Scientist: The target is a LysR family transcriptional regulator from Pseudomonadota, possibly just one domain of it, and the binder is an 86-residue minibinder.

Target: MDRFLSIEAFVRVAETRSFAEAARQLGVTNSVVTHRVQQLERFIEAPLFHRSTRHVRLSEVGETYYKQCAEAVCMLTDLTAPMRG

Starting binder: SEEEEEEETIEETLEDIRLLRSALRALKKIREAVEEGKNLEELLEKVEEYMKVYKEKFRRSGMDAELERLEILFKRVKRLIEEAMR

In silico complex, binder last:
Amino acid sequence: MDRFLSIEAFVRVAETRSFAEAARQLGVTNSVVTHRVQQLERFIEAPLFHRSTRHVRLSEVGETYYKQCAEAVCMLTDLTAPMRG
Amino acid sequence: SEEEEEEETIEETLEDIRLLRSALRALKKIREAVEEGKNLEELLEKVEEYMKVYKEKFRRSGMDAELERLEILFKRVKRLIEEAMR
Repeated sequence: MDRFLSIEAFVRVAETRSFAEAARQLGVTNSVVTHRVQQLERFIEAPLFHRSTRHVRLSEVGETYYKQCAEAVCMLTDLTAPMRG
Repeated sequence: SEEEEEEETIEETLEDIRLLRSALRALKKIREAVEEGKNLEELLEKVEEYMKVYKEKFRRSGMDAELERLEILFKRVKRLIEEAMR
């Protein structure tokens, strides 16, 4: 598992509240986003989202992880953006 | 107990996230310093030192795929320093 990719997918789903919108923003398929989130959930051995059928919502563990992951994703995005020449 | 084991697992995985953040923050600070143009030779030494330190830490934590990505980012920043020294 590449934790950078998994936390990036997780953070994007949390912020958009949609696996489909996260996939669109990341330029990957819905199945890739789902897989990356599932890999992270398996690694931490806890669900990051409630199993609610209607809306995507963070679990209590998901809230804790979001606080830690969001800064990392922000810095990663900044560092991978086109650099000034 | 199961609660103690679950909390320990969560804390261990949070430590990995903190390590990832630490590496990215170190890189961001160096890049900002390069943009200011100060002490470029010292920054080049620092980027090489950080690559060595984080490579060892990531390997001990089993983060080999993450290390590959991190090394690409370090090389980018090192190149910026070298170009600024030109």

Where do they meet?

Colleague: On a mostly helical target surface, with hydrophobic residues such as Phe4, Phe43, Met75 and Leu79 alongside charged ones such as Arg3, Glu71 and Asp78. The binder uses mainly helices 1 and 3. All structures and binding outcomes here are computed, and none is measured. Each round is compared with the reference, the best design so far.

Scientist: What happens to binding if we go with L73F?

Colleague: It's predicted to weaken. Leu73, in binder helix 3, rests against target Leu79 and Thr80. Phenylalanine keeps Thr80 but trades Leu79 for Leu76, and binder Arg31 loses its salt bridge to target Asp78. The ring may fit less well despite a new bridge from binder Lys28 to Asp78.

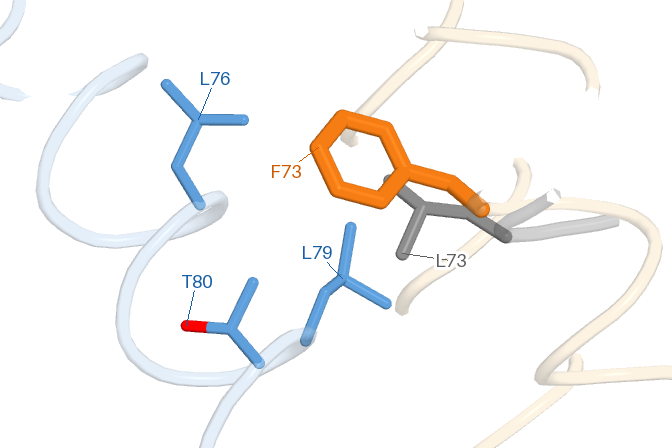
L73F beside target Leu76, Leu79 and Thr80, with the old side chain gray, the new one orange and target residues blue. Throughout, dashed lines are the polar contacts of just the one model drawn; the text goes by what most predictions agree on, which may be fewer bonds.

Scientist: Summarise the consequence of T13L.

Colleague: Greatly reduced predicted binding, with no reliable placement of the binder. Thr13, in helix 1, touches target Phe43 and Ile44 and hydrogen-bonds to Tyr65. Leucine is larger and lacks the hydroxyl, and either difference could matter.

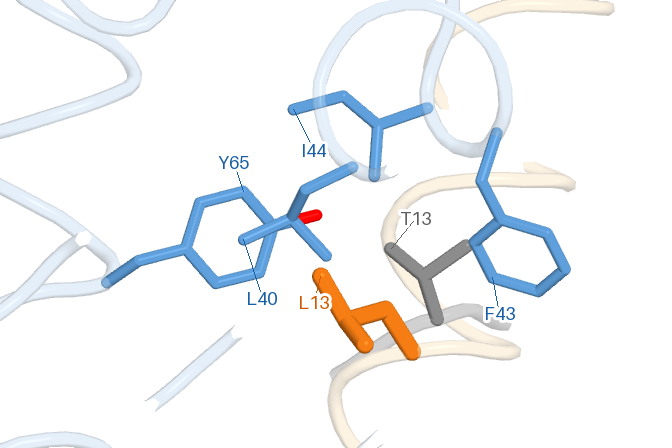
T13L with target Leu40, Phe43, Ile44 and Tyr65.

Scientist: Do L27Y and G62L together disrupt association?

Colleague: Yes, severely in the prediction, which finds no convincing arrangement. Leu27 in helix 1 lies against target Leu79, while loop residue Gly62 grazes target Arg3. Both mutations add bulk, and leucine also restricts a loop's backbone, but their effects can't be separated.

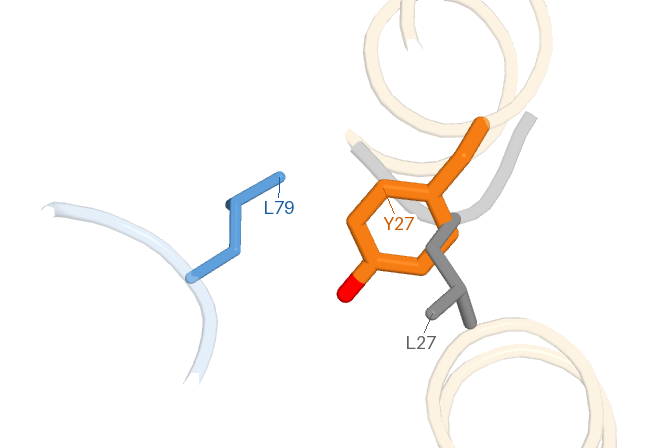
L27Y next to target Leu79.

Scientist: Is the variant with R21T and K28V predicted to bind more strongly?

Colleague: Yes, it appears to, and it becomes the reference. Both positions are in helix 1. Arg21 reaches target Gln68, Glu71, Ala72 and Met75, with a hydrogen bond and a salt bridge, whereas threonine only skims them. Position 28 goes the other way: lysine makes glancing contact, while valine settles against target Met75 and Leu79. Binder Leu20 also gains target Arg3, and binder Phe58 gains Phe4. Better hydrophobic packing may outweigh the lost polar bonds, though neither mutation can take the credit alone.

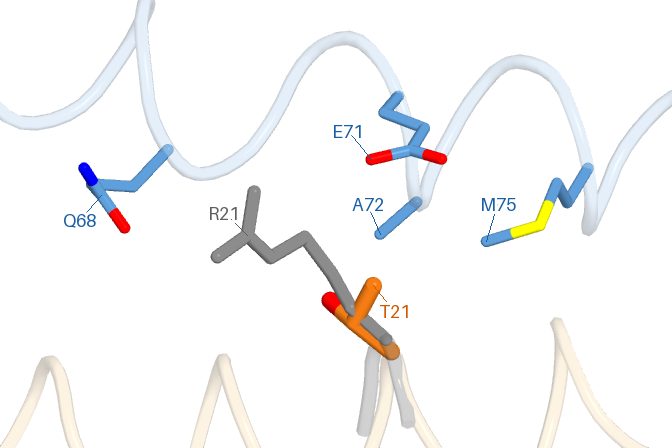
R21T facing target Gln68, Glu71, Ala72 and Met75.

Scientist: Assume T9P were introduced. Is binding predicted to drop?

Colleague: Yes, it's predicted to drop. Thr9 in helix 1 touches target Glu45, and proline adds Ile44. But proline has no backbone hydrogen to donate and may distort the helix. The newly gained contacts of binder Leu20 and Phe58 both disappear.

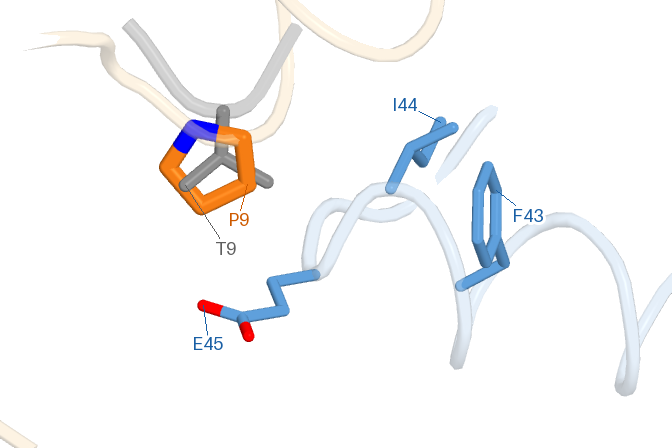
T9P near target Phe43, Ile44 and Glu45.

Scientist: What happens with D16E?

Colleague: Predicted binding gets much weaker. Asp16 in helix 1 lies against target Arg3 and forms a salt bridge with it. Glutamate keeps the bridge, but its side chain now leans on Phe43, and binder Leu20, Phe58 and Ala65 lose contacts across target Asp2, Arg3 and Phe4. The same charge on a longer side chain seems to upset the spacing.

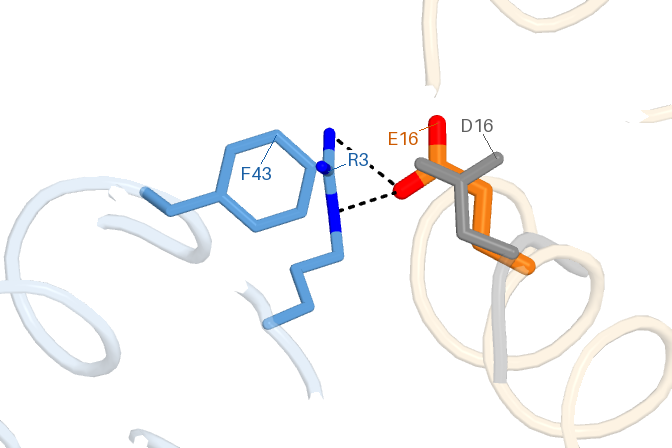
D16E with target Arg3 and Phe43.

Scientist: Summarise the effect of I10Q combined with D16E.

Colleague: Sharply reduced binding is expected. Ile10 in helix 1 sits against target Val61. Glutamine gives that up, and a backbone hydrogen bond to target Tyr65 appears as the one from binder Thr13 vanishes. Glu16 again bridges to Arg3. Since D16E is damaging alone, this round can't tell us what I10Q costs.

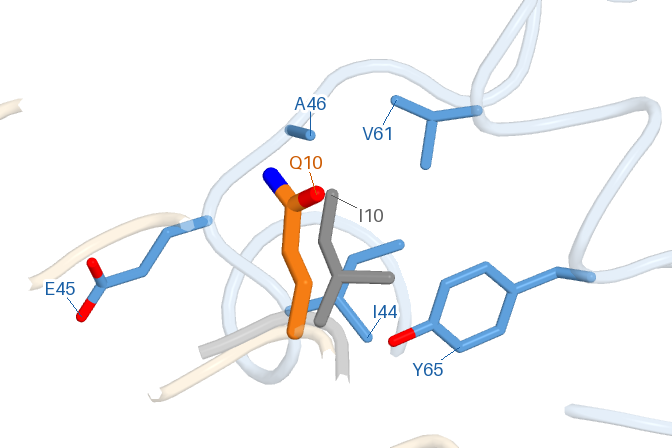
I10Q among target Ile44, Glu45, Ala46, Val61 and Tyr65.

Scientist: Does pairing D16A with R25F disrupt association?

Colleague: Yes, the prediction is far poorer, and the binder's position becomes uncertain. The pair removes the helix 1 charges that bridge Asp16 to target Arg3 and Arg25 to target Glu71. Arg25 also lies along target Met75. Phenylalanine might suit that methionine but can't replace a salt bridge. Either mutation could be responsible.

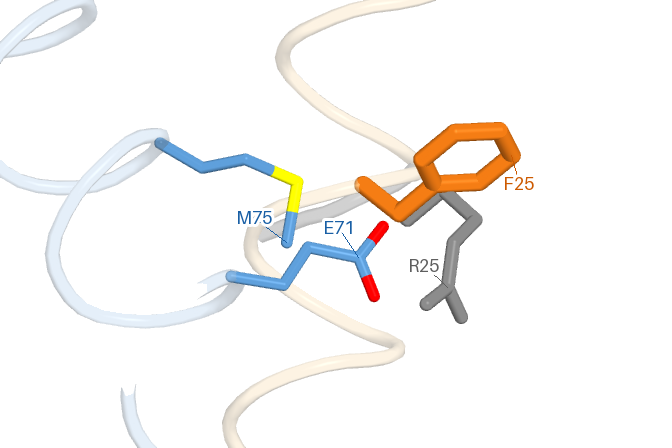
R25F, laid onto the reference's pose, with target Glu71 and Met75.

Scientist: Is I10Q alone predicted to bind more strongly?

Colleague: No, it appears to bind much more weakly, so it's harmful even with Asp16 intact. Again the target Val61 contact gives way to a backbone hydrogen bond with Tyr65. Binder Thr13 loses its bond to Tyr65, and binder Leu14 leaves target Gln68. A polar amide is probably a poor substitute for isoleucine against valine.

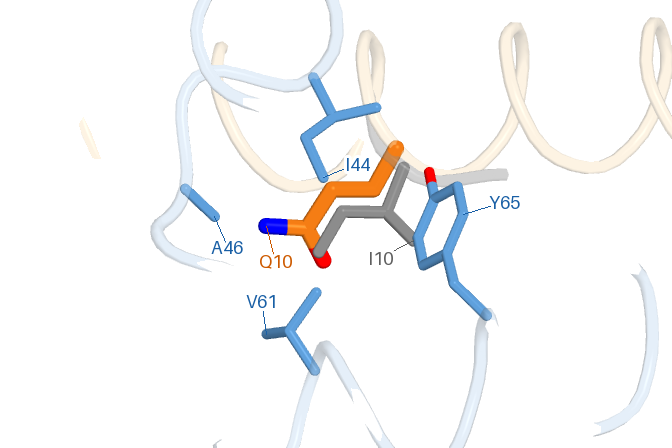
I10Q with target Ile44, Ala46, Val61 and Tyr65.

Scientist: Assume L24Y and E35R were introduced. Would binding drop?

Colleague: Yes, a steep drop is predicted. Leu24 in helix 1 nestles among target Phe4, Ala72, Met75, Leu76 and Leu79. Tyrosine reaches the same residues, but binder Leu20 loses Arg3 and Phe4, and binder Val28 loses Met75. Position 35 has no lasting target contact with either charge. I suspect the ring crowds its neighbours out, though the mutations aren't separated.

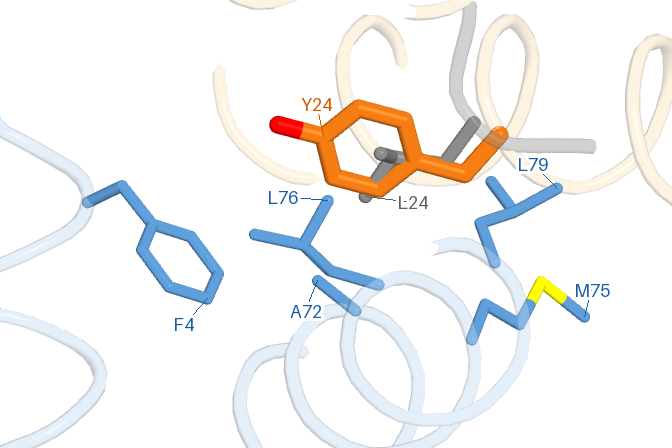
L24Y among target Phe4, Ala72, Met75, Leu76 and Leu79.

Scientist: What happens if we go with L80V?

Colleague: Nothing really; predicted binding is roughly unchanged, and the reference stays. Leu80 in helix 3 touches target Met83, which the shorter valine doesn't consistently reach. That contact apparently contributes little.

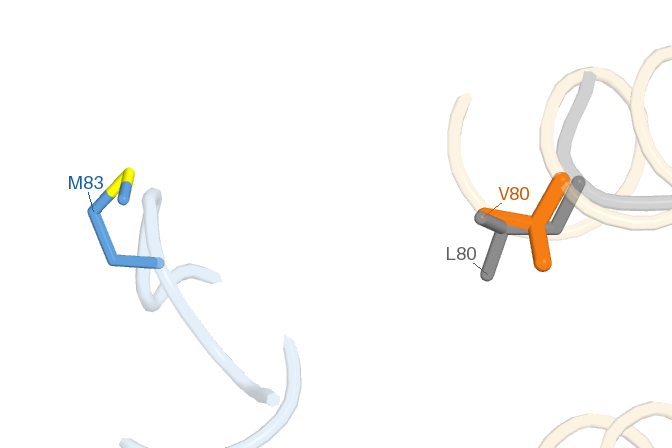
L80V near target Met83.

Scientist: Summarise the consequence of T13I with E35K.

Colleague: Much reduced binding in the prediction. Isoleucine is branched like threonine and touches target Phe43, Ile44 and Tyr65, but can't make the side-chain hydrogen bond. Binder Ile10 also loses target Val61. Lys35, like Glu35, makes no persistent contact. Position 13 is the likelier cause, given T13L, although this pair doesn't prove it.

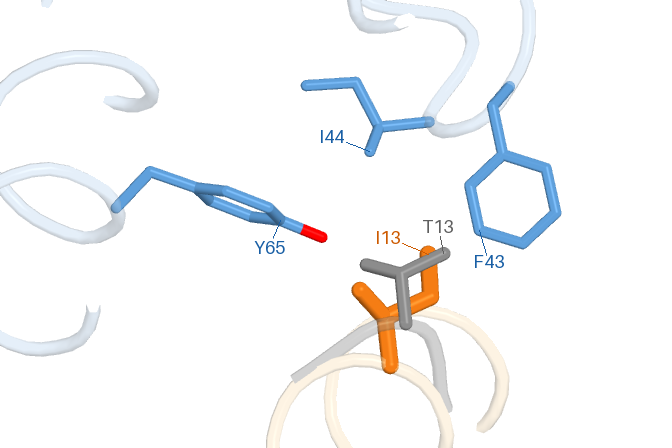
T13I against target Phe43, Ile44 and Tyr65.

Scientist: Do T21M and R31Y disrupt association?

Colleague: Yes, heavily by prediction, leaving no trustworthy binding geometry. Methionine lengthens a side chain that only brushes the target around Gln68 and Met75. Tyrosine replaces Arg31 in helix 1, which holds target Asp78 through a salt bridge and a hydrogen bond to its backbone. Losing that charge is a plausible cause, but methionine may contribute.

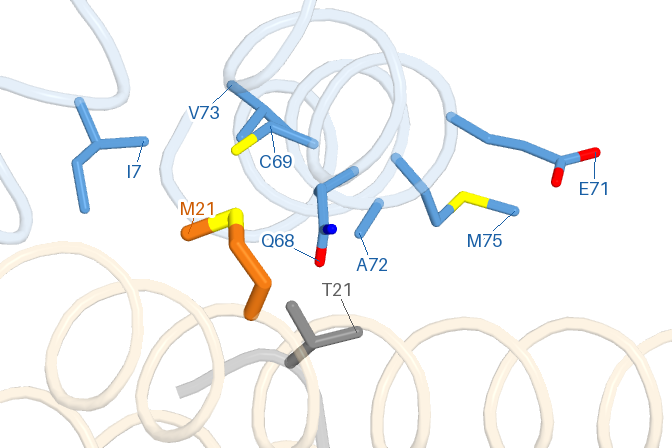
T21M near target Gln68, Glu71, Ala72 and Met75.

Scientist: Is T13F predicted to bind more strongly?

Colleague: No, it appears far weaker. The ring touches target Phe43, Ile44 and Tyr65 and extends to Leu40, but threonine's hydrogen bond is gone. Binder Ile10 shifts from Val61 to Tyr65, and binder Glu6 comes near the like-charged target Glu45. With leucine, isoleucine and phenylalanine variants all faring badly, I infer that this spot favors a small side chain with a hydroxyl.

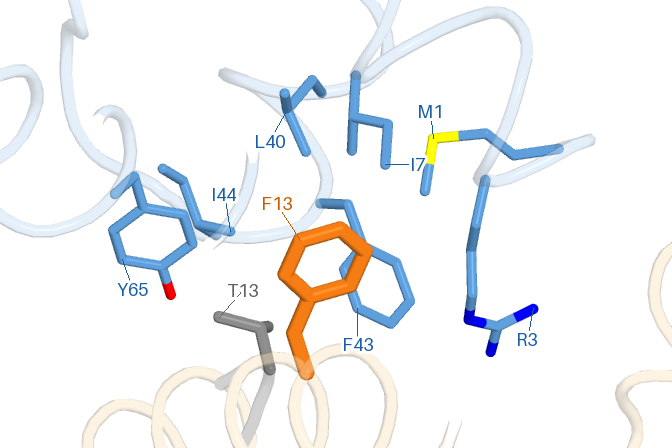
T13F with target Leu40, Phe43, Ile44 and Tyr65.

Scientist: Assume L20D were introduced. Is binding predicted to drop?

Colleague: Yes, drastically, and no dependable pose emerges. Leu20 in helix 1 covers target Arg3 and Phe4. Aspartate might seem a partner for the arginine, but it would bury a charge beside an aromatic ring, which is probably too costly.

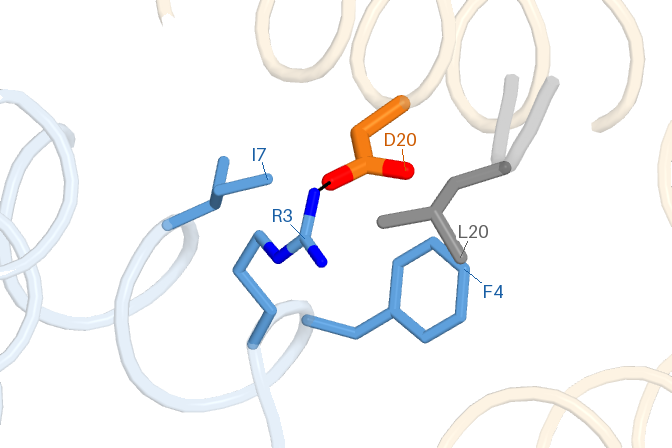
L20D near target Arg3, Phe4 and Ile7.

Scientist: And what happens with L20I?

Colleague: Predicted binding stays about level, so the reference keeps leucine. Isoleucine preserves the contacts with target Arg3 and Phe4. Binder Leu73 gains target Phe4, while binder Ala65 loses target Asp2. A similarly sized hydrophobic side chain seems to do the same job.

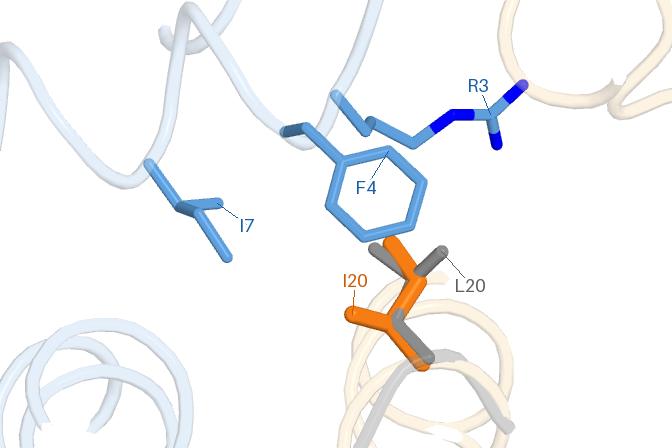
L20I beside target Arg3, Phe4 and Ile7.

Scientist: Summarise the effect of L24V with E66R.

Colleague: Greatly reduced predicted binding, without a credible docked arrangement. Valine may underfill the hydrophobic patch that Leu24 occupies. Glu66 in helix 3 forms a salt bridge with target Arg3 and hydrogen-bonds to its backbone. Arginine would remove a like-charge encounter with target Asp2 but create one with Arg3. Either mutation could explain the loss.

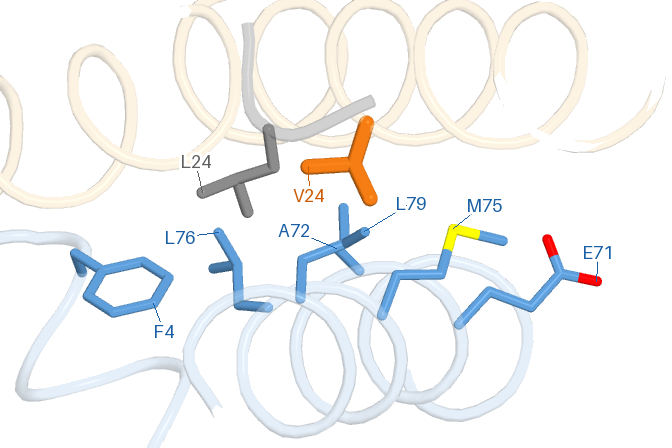
L24V with target Phe4, Ala72, Met75, Leu76 and Leu79.

Scientist: Does L20M disrupt association?

Colleague: No, association is predicted to improve, and this becomes the reference. Methionine meets target Arg3 and Phe4 just as leucine does, and binder Arg18 gains a hydrogen bond to target Gln68. A flexible, unbranched hydrophobic chain may fit more comfortably, though the contacts don't fully explain the gain.

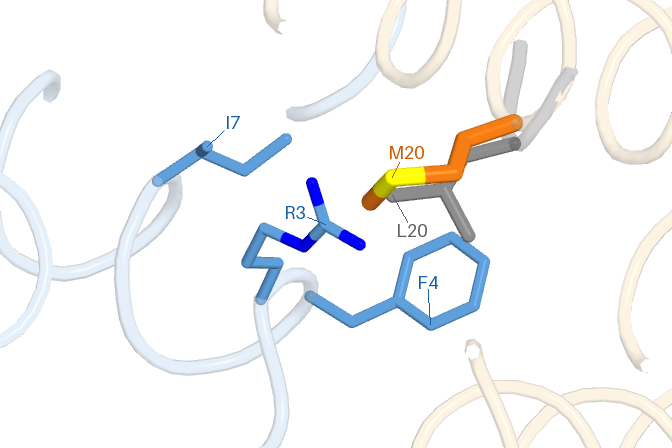
L20M against target Arg3, Phe4 and Ile7.

Scientist: Which design is best overall?

Colleague: The one carrying R21T, K28V and L20M. It's predicted to bind far better than the starting design, with a confidently modelled interface.

Final binder: SEEEEEEETIEETLEDIRLMTSALRALVKIREAVEEGKNLEELLEKVEEYMKVYKEKFRRSGMDAELERLEILFKRVKRLIEEAMR

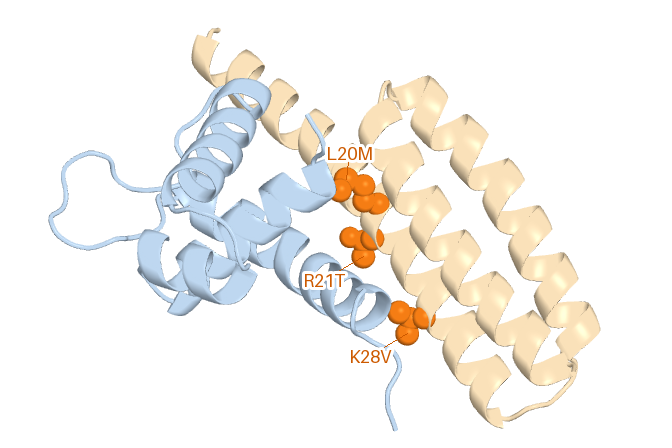
The whole final complex, with the target pale blue, the binder pale orange and side chains that differ from the start as orange spheres.

Scientist: So what does this target want from a binder?

Colleague: The predictions favor hydrophobic side chains of moderate size along helix 1: Ile10 against target Val61, Met20 against Arg3 and Phe4, and Leu24, Leu27 and Val28 over the Met75 and Leu79 patch, with Val28 accompanied by a small Thr21. In helix 3, leucine is preferred to phenylalanine at 73, while 80 tolerates valine.

They also favor precisely placed polar groups: binder Thr13 for target Tyr65, and the short Asp16 for target Arg3. Binder Arg25, Arg31 and Glu66 pair with target Glu71, Asp78 and Arg3 and look worth keeping, though each is changed only alongside another mutation.

Avoid proline at 9, glutamine at 10, larger hydrophobic residues at 13, a longer acid at 16 and an acid at 20. Be wary of aromatic rings at 24 and 27 too, although that evidence comes only from paired mutations.